# Antibody Fv variants against an EthD domain-containing protein

Target, an EthD domain-containing protein from Chloroflexota: MFKFVVIYYRVDDEAALEEFYSSTHLPLLEQLPGLQRLEVSRVTSQPFGRSRFHLMIETYFSSEAALREALLSRPGLEMMDALRPWSENKLIAWFYADSFAEER

Starting Fv, with VH and VL each numbered sequentially: VH: QVQLVQSGAEVKKPGSSVKVSCKASGGSLNNLIISWVRQAPGQGLEYLGWILPNVGFIKYNEKFKGRVTITADKSTSTAYMELSSLRSEDTAVYYCARLFGTYDKGGEYIAYWGQGTMVTVSS VL: DVVMTQSPLSLPVTLGQPASISCRSSQSVLFLGVMNLLYWFQQRPGQSPRRLIYKGSFRDSGVPDRFSGSGSGTDFTLKISRVEAEDVGVYYCMQGLQFPNTFGQGTKLEIK

The two are predicted to dock like this:
Amino acid sequence: MFKFVVIYYRVDDEAALEEFYSSTHLPLLEQLPGLQRLEVSRVTSQPFGRSRFHLMIETYFSSEAALREALLSRPGLEMMDALRPWSENKLIAWFYADSFAEER
Amino acid sequence: QVQLVQSGAEVKKPGSSVKVSCKASGGSLNNLIISWVRQAPGQGLEYLGWILPNVGFIKYNEKFKGRVTITADKSTSTAYMELSSLRSEDTAVYYCARLFGTYDKGGEYIAYWGQGTMVTVSS
Amino acid sequence: DVVMTQSPLSLPVTLGQPASISCRSSQSVLFLGVMNLLYWFQQRPGQSPRRLIYKGSFRDSGVPDRFSGSGSGTDFTLKISRVEAEDVGVYYCMQGLQFPNTFGQGTKLEIK
């Protein structure tokens, strides 16, 4: 599977981050054409010290082409607009990944 | 429907300051970039800066560095732009705008501009 | 700053005929290899500007389908398939890739 990942860093106003995620980012994610799975992980801790990461969002698509089509869709274009100020302020990391899973 | 309503016209002397307000009615400023753009008489459009009020992100055009201050009051849904050390070339209509429209539940993708605030700088 | 150059600066058009406005940027406005951060605005006489086209080719809600945007990278075109009297005004392109966002000089459309 091919996936698009967004990781939010911790910010001073975590309530504002959560409001942005729930009211803006998530509704647009859920409308992406070809979206096959959505995983949301809130970071609780790390082995030592406080995690610099707060929230990880993983979206899964059948192929790289399917992901690119999703990003060029109306909700995809809006989502990238909404996320861009976060990226420009270095408060998110985002990337593509080729994902492989085995059931055991 | 969201509207951006700006404060009234102002006449200022060189060296003074002006503060223009921009109130969002019928909606909220949260998660919306509010841009400030000006237009001198008979001229084109010039971008001053923007604010994302929910998280306090702000950008200023470096041309105006040190003279422009952009703020927002979330409780009143009002954004502000203050321009200091006014000069005659600052005479312009000042607009607030939502140039980068966010998705709404109705499926509409719309930019909004305020009505403009004329600022005249003369001695 | 990214320089946006419009042509023509003055565009007299016969009612009912097509119109075409060119916008060239000094550098590519293609973001992430997939989307052009290029916008078109219309300013009717005595009014605030209005966005017509976002991201190169997508019409805002309520914009008539006689307006279309095309192009990629550095070269963009706004077309009006059949000019109407209400289309009189000044048209601006704007790039959204690099802050400060910058506008073209404007194209004044008039009915001749």

All structures and binding effects described here are computational predictions that await experimental testing.

## 1. VH G107Q

VH G107Q, in CDR-H3, is predicted to be deleterious relative to the starting design, the first reference. The Gly107 backbone hydrogen-bonds to target Arg74, whereas the glutamine variant cannot be placed reliably on the target. The loop may need glycine's small size or flexibility to make this bond.

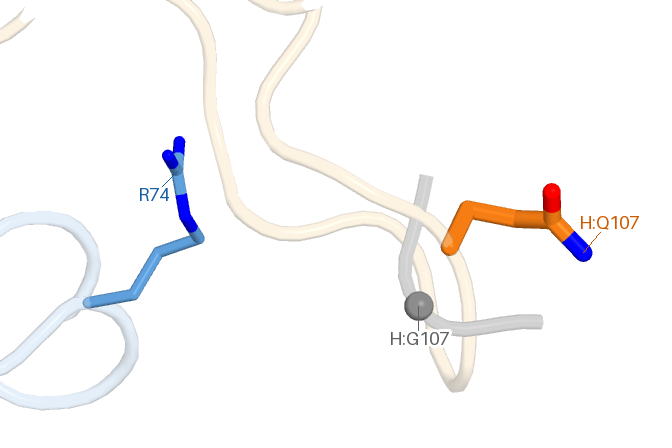
VH G107Q beside target Arg74, with the old side chain in gray, the new one in orange and the target in blue. Here and below, any dashes link polar atoms that lie close in one sampled model; only those that persist from model to model count as bonds in the text.

## 2. VH F57N

The CDR-H2 mutation VH F57N is predicted to be deleterious. Phe57 rests against target Pro85, Trp86, Asn89 and Leu91, and with asparagine the binding mode becomes uncertain. A short polar amide is probably a poor partner for this largely nonpolar patch.

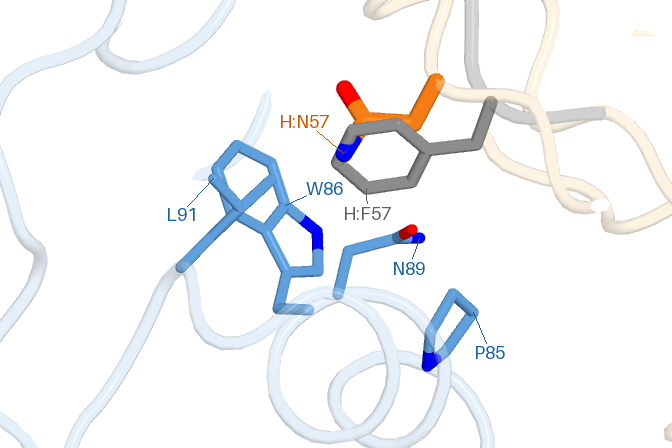
VH F57N with target Pro85, Trp86, Asn89 and Leu91.

## 3. VL V34W

For VL V34W, in CDR-L1, the predicted effect is deleterious. Val34 only grazes target Arg68 and Leu72, and the tryptophan variant yields no dependable model of the complex. A light contact need not mean spare room, and the indole may be too large to fit.

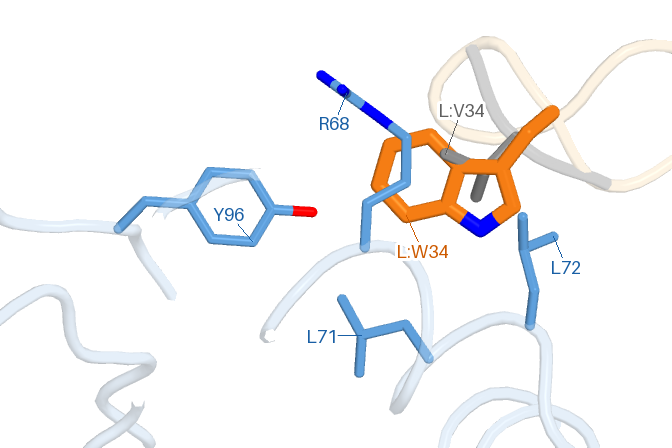
VL V34W with target Arg68, Leu71, Leu72 and Tyr96.

## 4. VH L52I, G101M and Y103R

Together, VH L52I in CDR-H2 and VH G101M and Y103R in CDR-H3 are predicted to be deleterious. In the reference, VH Leu52 touches target Pro85, and VH Gly101 has no persistent partner. VH Tyr103 lies against target Leu28, Arg74 and Glu78, with a backbone hydrogen bond to Glu78.

The variant's contacts cannot be assigned with confidence. Trading an aromatic ring for a positive charge near target Arg74 could be costly, but the effects of the mutations cannot be separated.

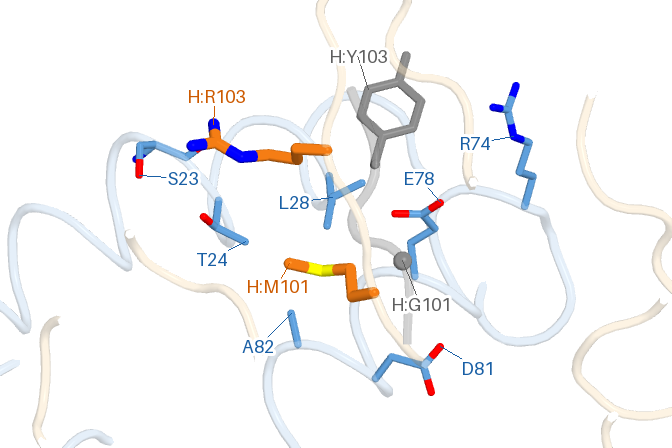
VH Y103R and G101M superimposed on the reference pose, with target Ser23, Thr24, Leu28, Arg74, Glu78, Asp81 and Ala82.

## 5. VL N101Y

VL N101Y, in CDR-L3, is predicted to be beneficial. Asn101 makes no lasting contact with the target, while Tyr101 hydrogen-bonds to target Glu88. The longer, rigid side chain probably delivers a donor to a carboxylate that asparagine cannot reach. This variant becomes the reference.

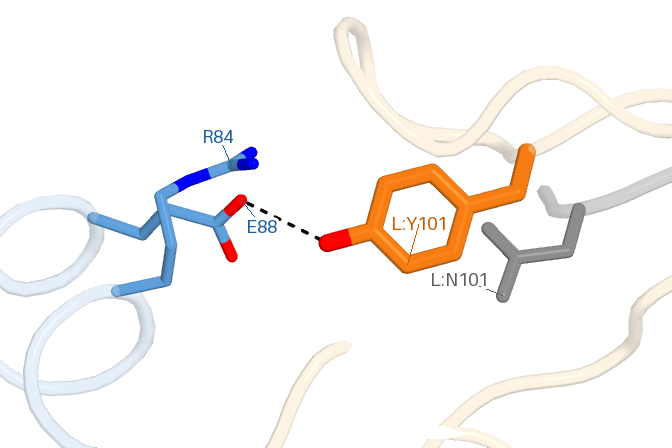
VL N101Y with target Arg84 and Glu88.

## 6. VH T102E

Against the new reference, VH T102E in CDR-H3 is predicted to be deleterious. Thr102 has no consistent target contact in this model, and Glu102 merely brushes target Glu78. Bringing like charges together without a compensating interaction may account for the penalty.

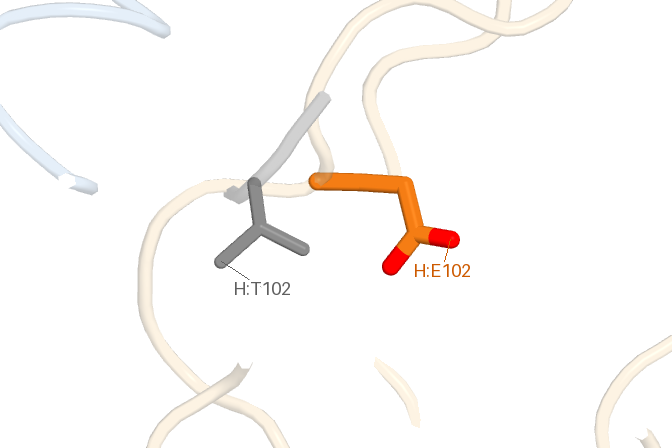
VH T102E, with no target residue near enough to be drawn.

## 7. VH V55L

A neutral effect is predicted for VH V55L in CDR-H2. Valine and leucine both sit against target Ala16 and Trp86, so the extra carbon appears to preserve the packing without finding a new partner. The reference keeps valine.

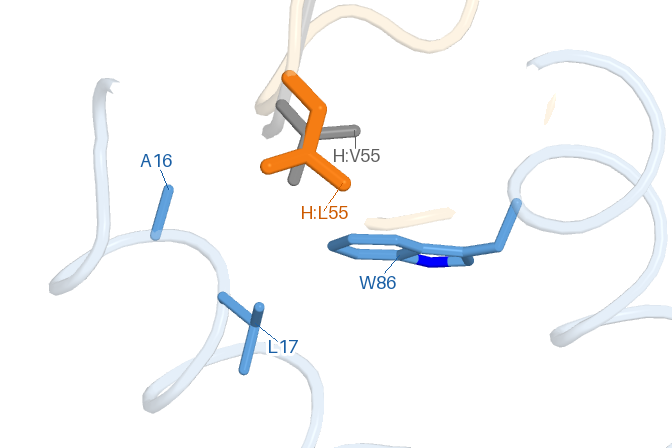
VH V55L with target Ala16, Leu17 and Trp86.

## 8. VL V34W

VL V34W, now in the VL N101Y background, is predicted to be strongly deleterious. In this reference Val34 is packed more firmly against target Arg68 and Leu72, and tryptophan again leaves the complex without a reliable arrangement. Both results suggest a space that suits a compact hydrophobic group.

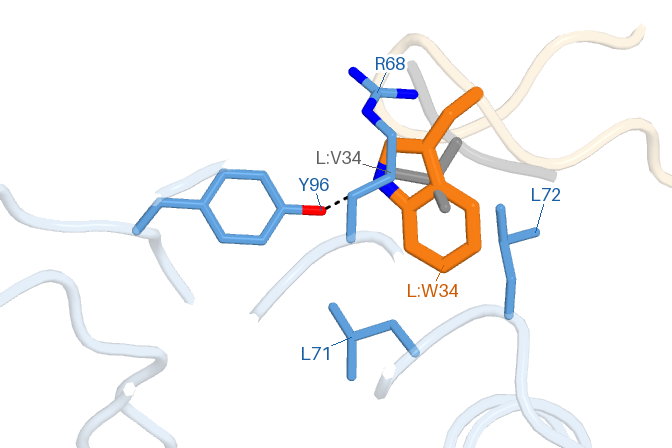
VL V34W with target Arg68, Leu71, Leu72 and Tyr96.

## 9. VH G101D

In CDR-H3, VH G101D is predicted to be deleterious. The Gly101 backbone hydrogen-bonds to target Asp81 in the current reference, but Asp101 holds no stable contact. Elsewhere, VL Val34 loses its packing against target Leu72. Repulsion from Asp81, or a change in loop shape once glycine is replaced, could be responsible.

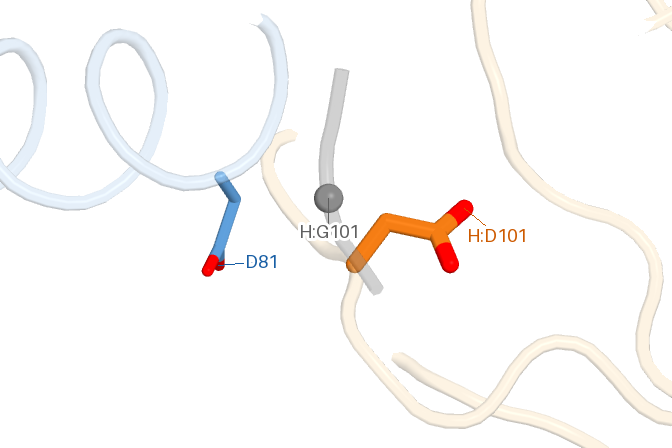
VH G101D beside target Asp81.

## 10. VH G101I

The prediction for VH G101I is also deleterious. Where glycine bonds through its backbone to target Asp81, isoleucine gives no trustworthy bound structure. Since both charged and nonpolar replacements fare worse, the position probably depends on glycine's size or backbone freedom.

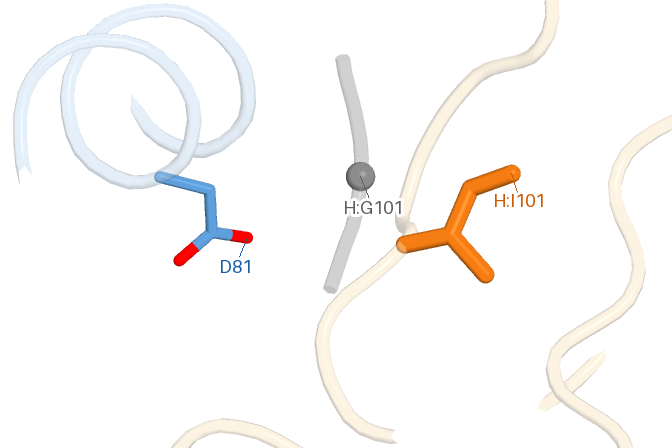
VH G101I beside target Asp81.

## 11. VL F58S

VL F58S, in CDR-L2, is predicted to be deleterious. Phe58 covers target Leu77, and the serine variant's placement is uncertain. A small hydroxyl side chain is unlikely to replace the hydrophobic surface that the ring offers this helical leucine.

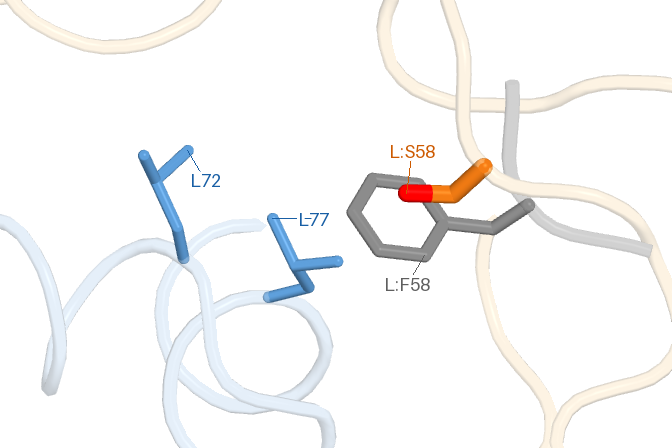
VL F58S with target Leu72 and Leu77.

## 12. VH V55T

VH V55T is predicted to be neutral. Threonine keeps valine's contact with target Trp86 but not that with Ala16. Its similar branched shape seems sufficient, and losing the Ala16 contact has little apparent cost. The reference is unchanged.

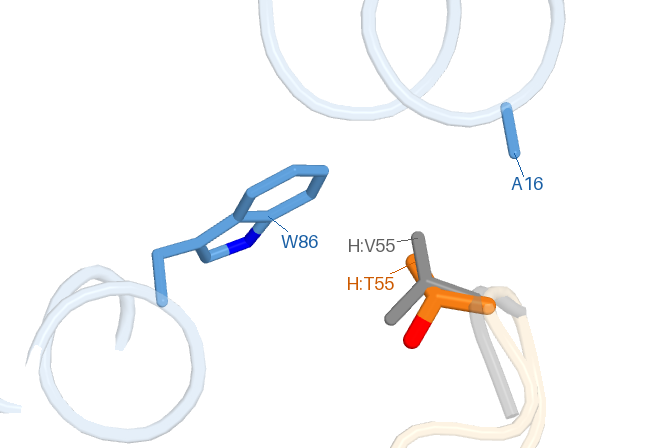
VH V55T with target Ala16 and Trp86.

## 13. VL G96A

In CDR-L3, the predicted effect of VL G96A is neutral. Alanine makes the same backbone hydrogen bond to target Arg84 as glycine, suggesting that a methyl group fits without disturbing the main chain. The mutation is not carried forward.

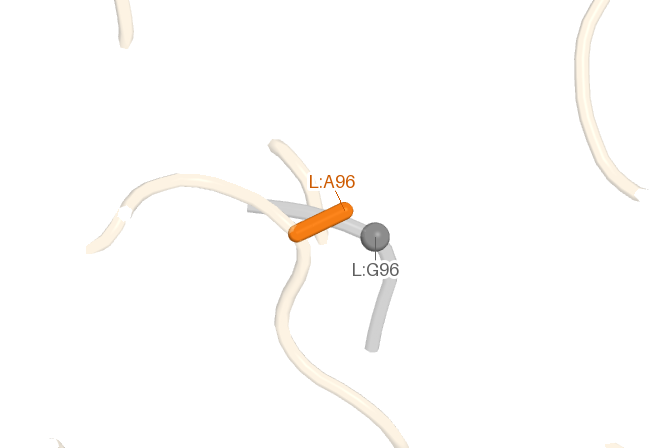
VL G96A, with no target residue near enough to be drawn.

## 14. VH V55Y

VH V55Y is predicted to be beneficial. Tyrosine retains valine's packing against target Ala16 and Trp86, extends it to Phe20 and hydrogen-bonds to Glu19. Given that leucine and threonine are neutral, the gain plausibly comes from reaching further along this target helix with both a ring and a hydroxyl. The variant, which also carries VL N101Y, becomes the reference.

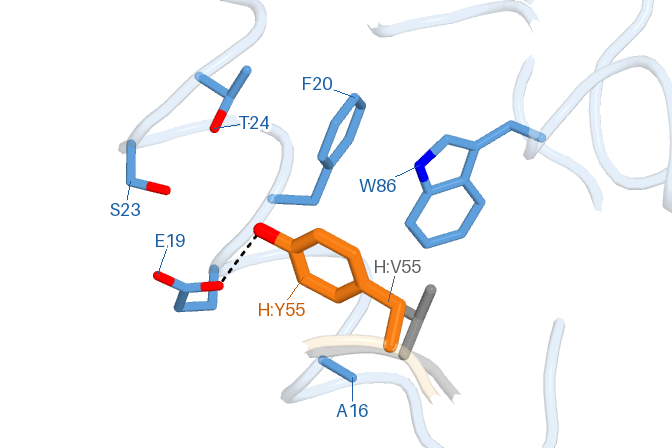
VH V55Y with target Ala16, Glu19, Phe20, Ser23, Thr24 and Trp86.

## 15. VH F57L with VL L37E and F99S

The combination of VH F57L, VL L37E and VL F99S is predicted to be strongly beneficial. In CDR-H2, Leu57 keeps the phenylalanine's contacts with target Pro85, Trp86 and Asn89 but gives up Leu91. Unlike asparagine, it remains nonpolar. In CDR-L1, Leu37 only skims target Arg84, whereas Glu37 forms a salt bridge with it, although close to the like charge of target Asp81. In CDR-L3, Ser99 hydrogen-bonds to target Glu88, where Phe99 has no regular contact.

Other contacts shift as well. VH Trp50 now packs against target Glu88, VH Lys59 bonds to that residue's backbone, and VH Phe100 meets target Asp81. VH Tyr109 loses its packing with target Glu78 and its hydrogen bond to Asp81, and VL Phe31 leaves target Arg84. The new polar interactions may outweigh these losses, but no single mutation can be credited. All three are carried forward.

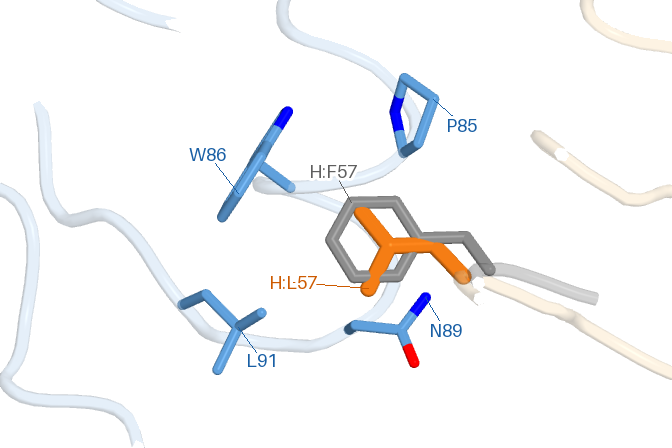
VH F57L with target Pro85, Trp86, Asn89 and Leu91.

## Final design and target preferences

Variant 15 is the best design overall and is predicted to be a large improvement on the start. It carries VH V55Y and F57L together with VL L37E, F99S and N101Y.

Final Fv: VH: QVQLVQSGAEVKKPGSSVKVSCKASGGSLNNLIISWVRQAPGQGLEYLGWILPNYGLIKYNEKFKGRVTITADKSTSTAYMELSSLRSEDTAVYYCARLFGTYDKGGEYIAYWGQGTMVTVSS VL: DVVMTQSPLSLPVTLGQPASISCRSSQSVLFLGVMNELYWFQQRPGQSPRRLIYKGSFRDSGVPDRFSGSGSGTDFTLKISRVEAEDVGVYYCMQGLQSPYTFGQGTKLEIK

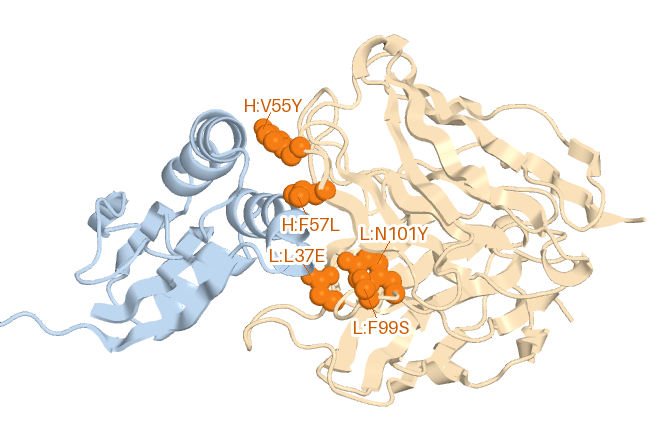
The final complex, with the target in pale blue, the Fv in pale orange and side chains that differ from the start as orange spheres.

The predictions favor a binder that complements the charged helical residues at the center of the site. Target Arg84 pairs with a carboxylate at VL 37 and hydrogen-bonds to VL Tyr39, VL Tyr101 and the backbone of VL 96, where glycine or alanine serves. Target Glu88 takes hydroxyl donors at VL 99 and 101, while target Asp81 is met by VL Lys55 and Tyr54. Among these side chains, only Tyr101 has a predicted benefit shown in isolation.

Around this polar center, the models favor hydrophobic packing of the appropriate size. Target Pro85 is surrounded by VH Ile33, Trp50, Leu52 and a nonpolar residue, leucine or phenylalanine, at VH 57. VH 55 tolerates smaller residues but does best with tyrosine, which reaches target Glu19 and Phe20. Phenylalanine suits VL 58 against target Leu77, and a compact valine suits VL 34. VL Phe31, Leu32 and Met35 gather around target Met80, though no variant tests them.

In CDR-H3, the predictions favor keeping glycine at VH 101 and 107, whose backbones bond to target Asp81 and Arg74, respectively. They disfavor acidic side chains at VH 101 and 102, tryptophan at VL 34, and small polar replacements at VH 57 or VL 58.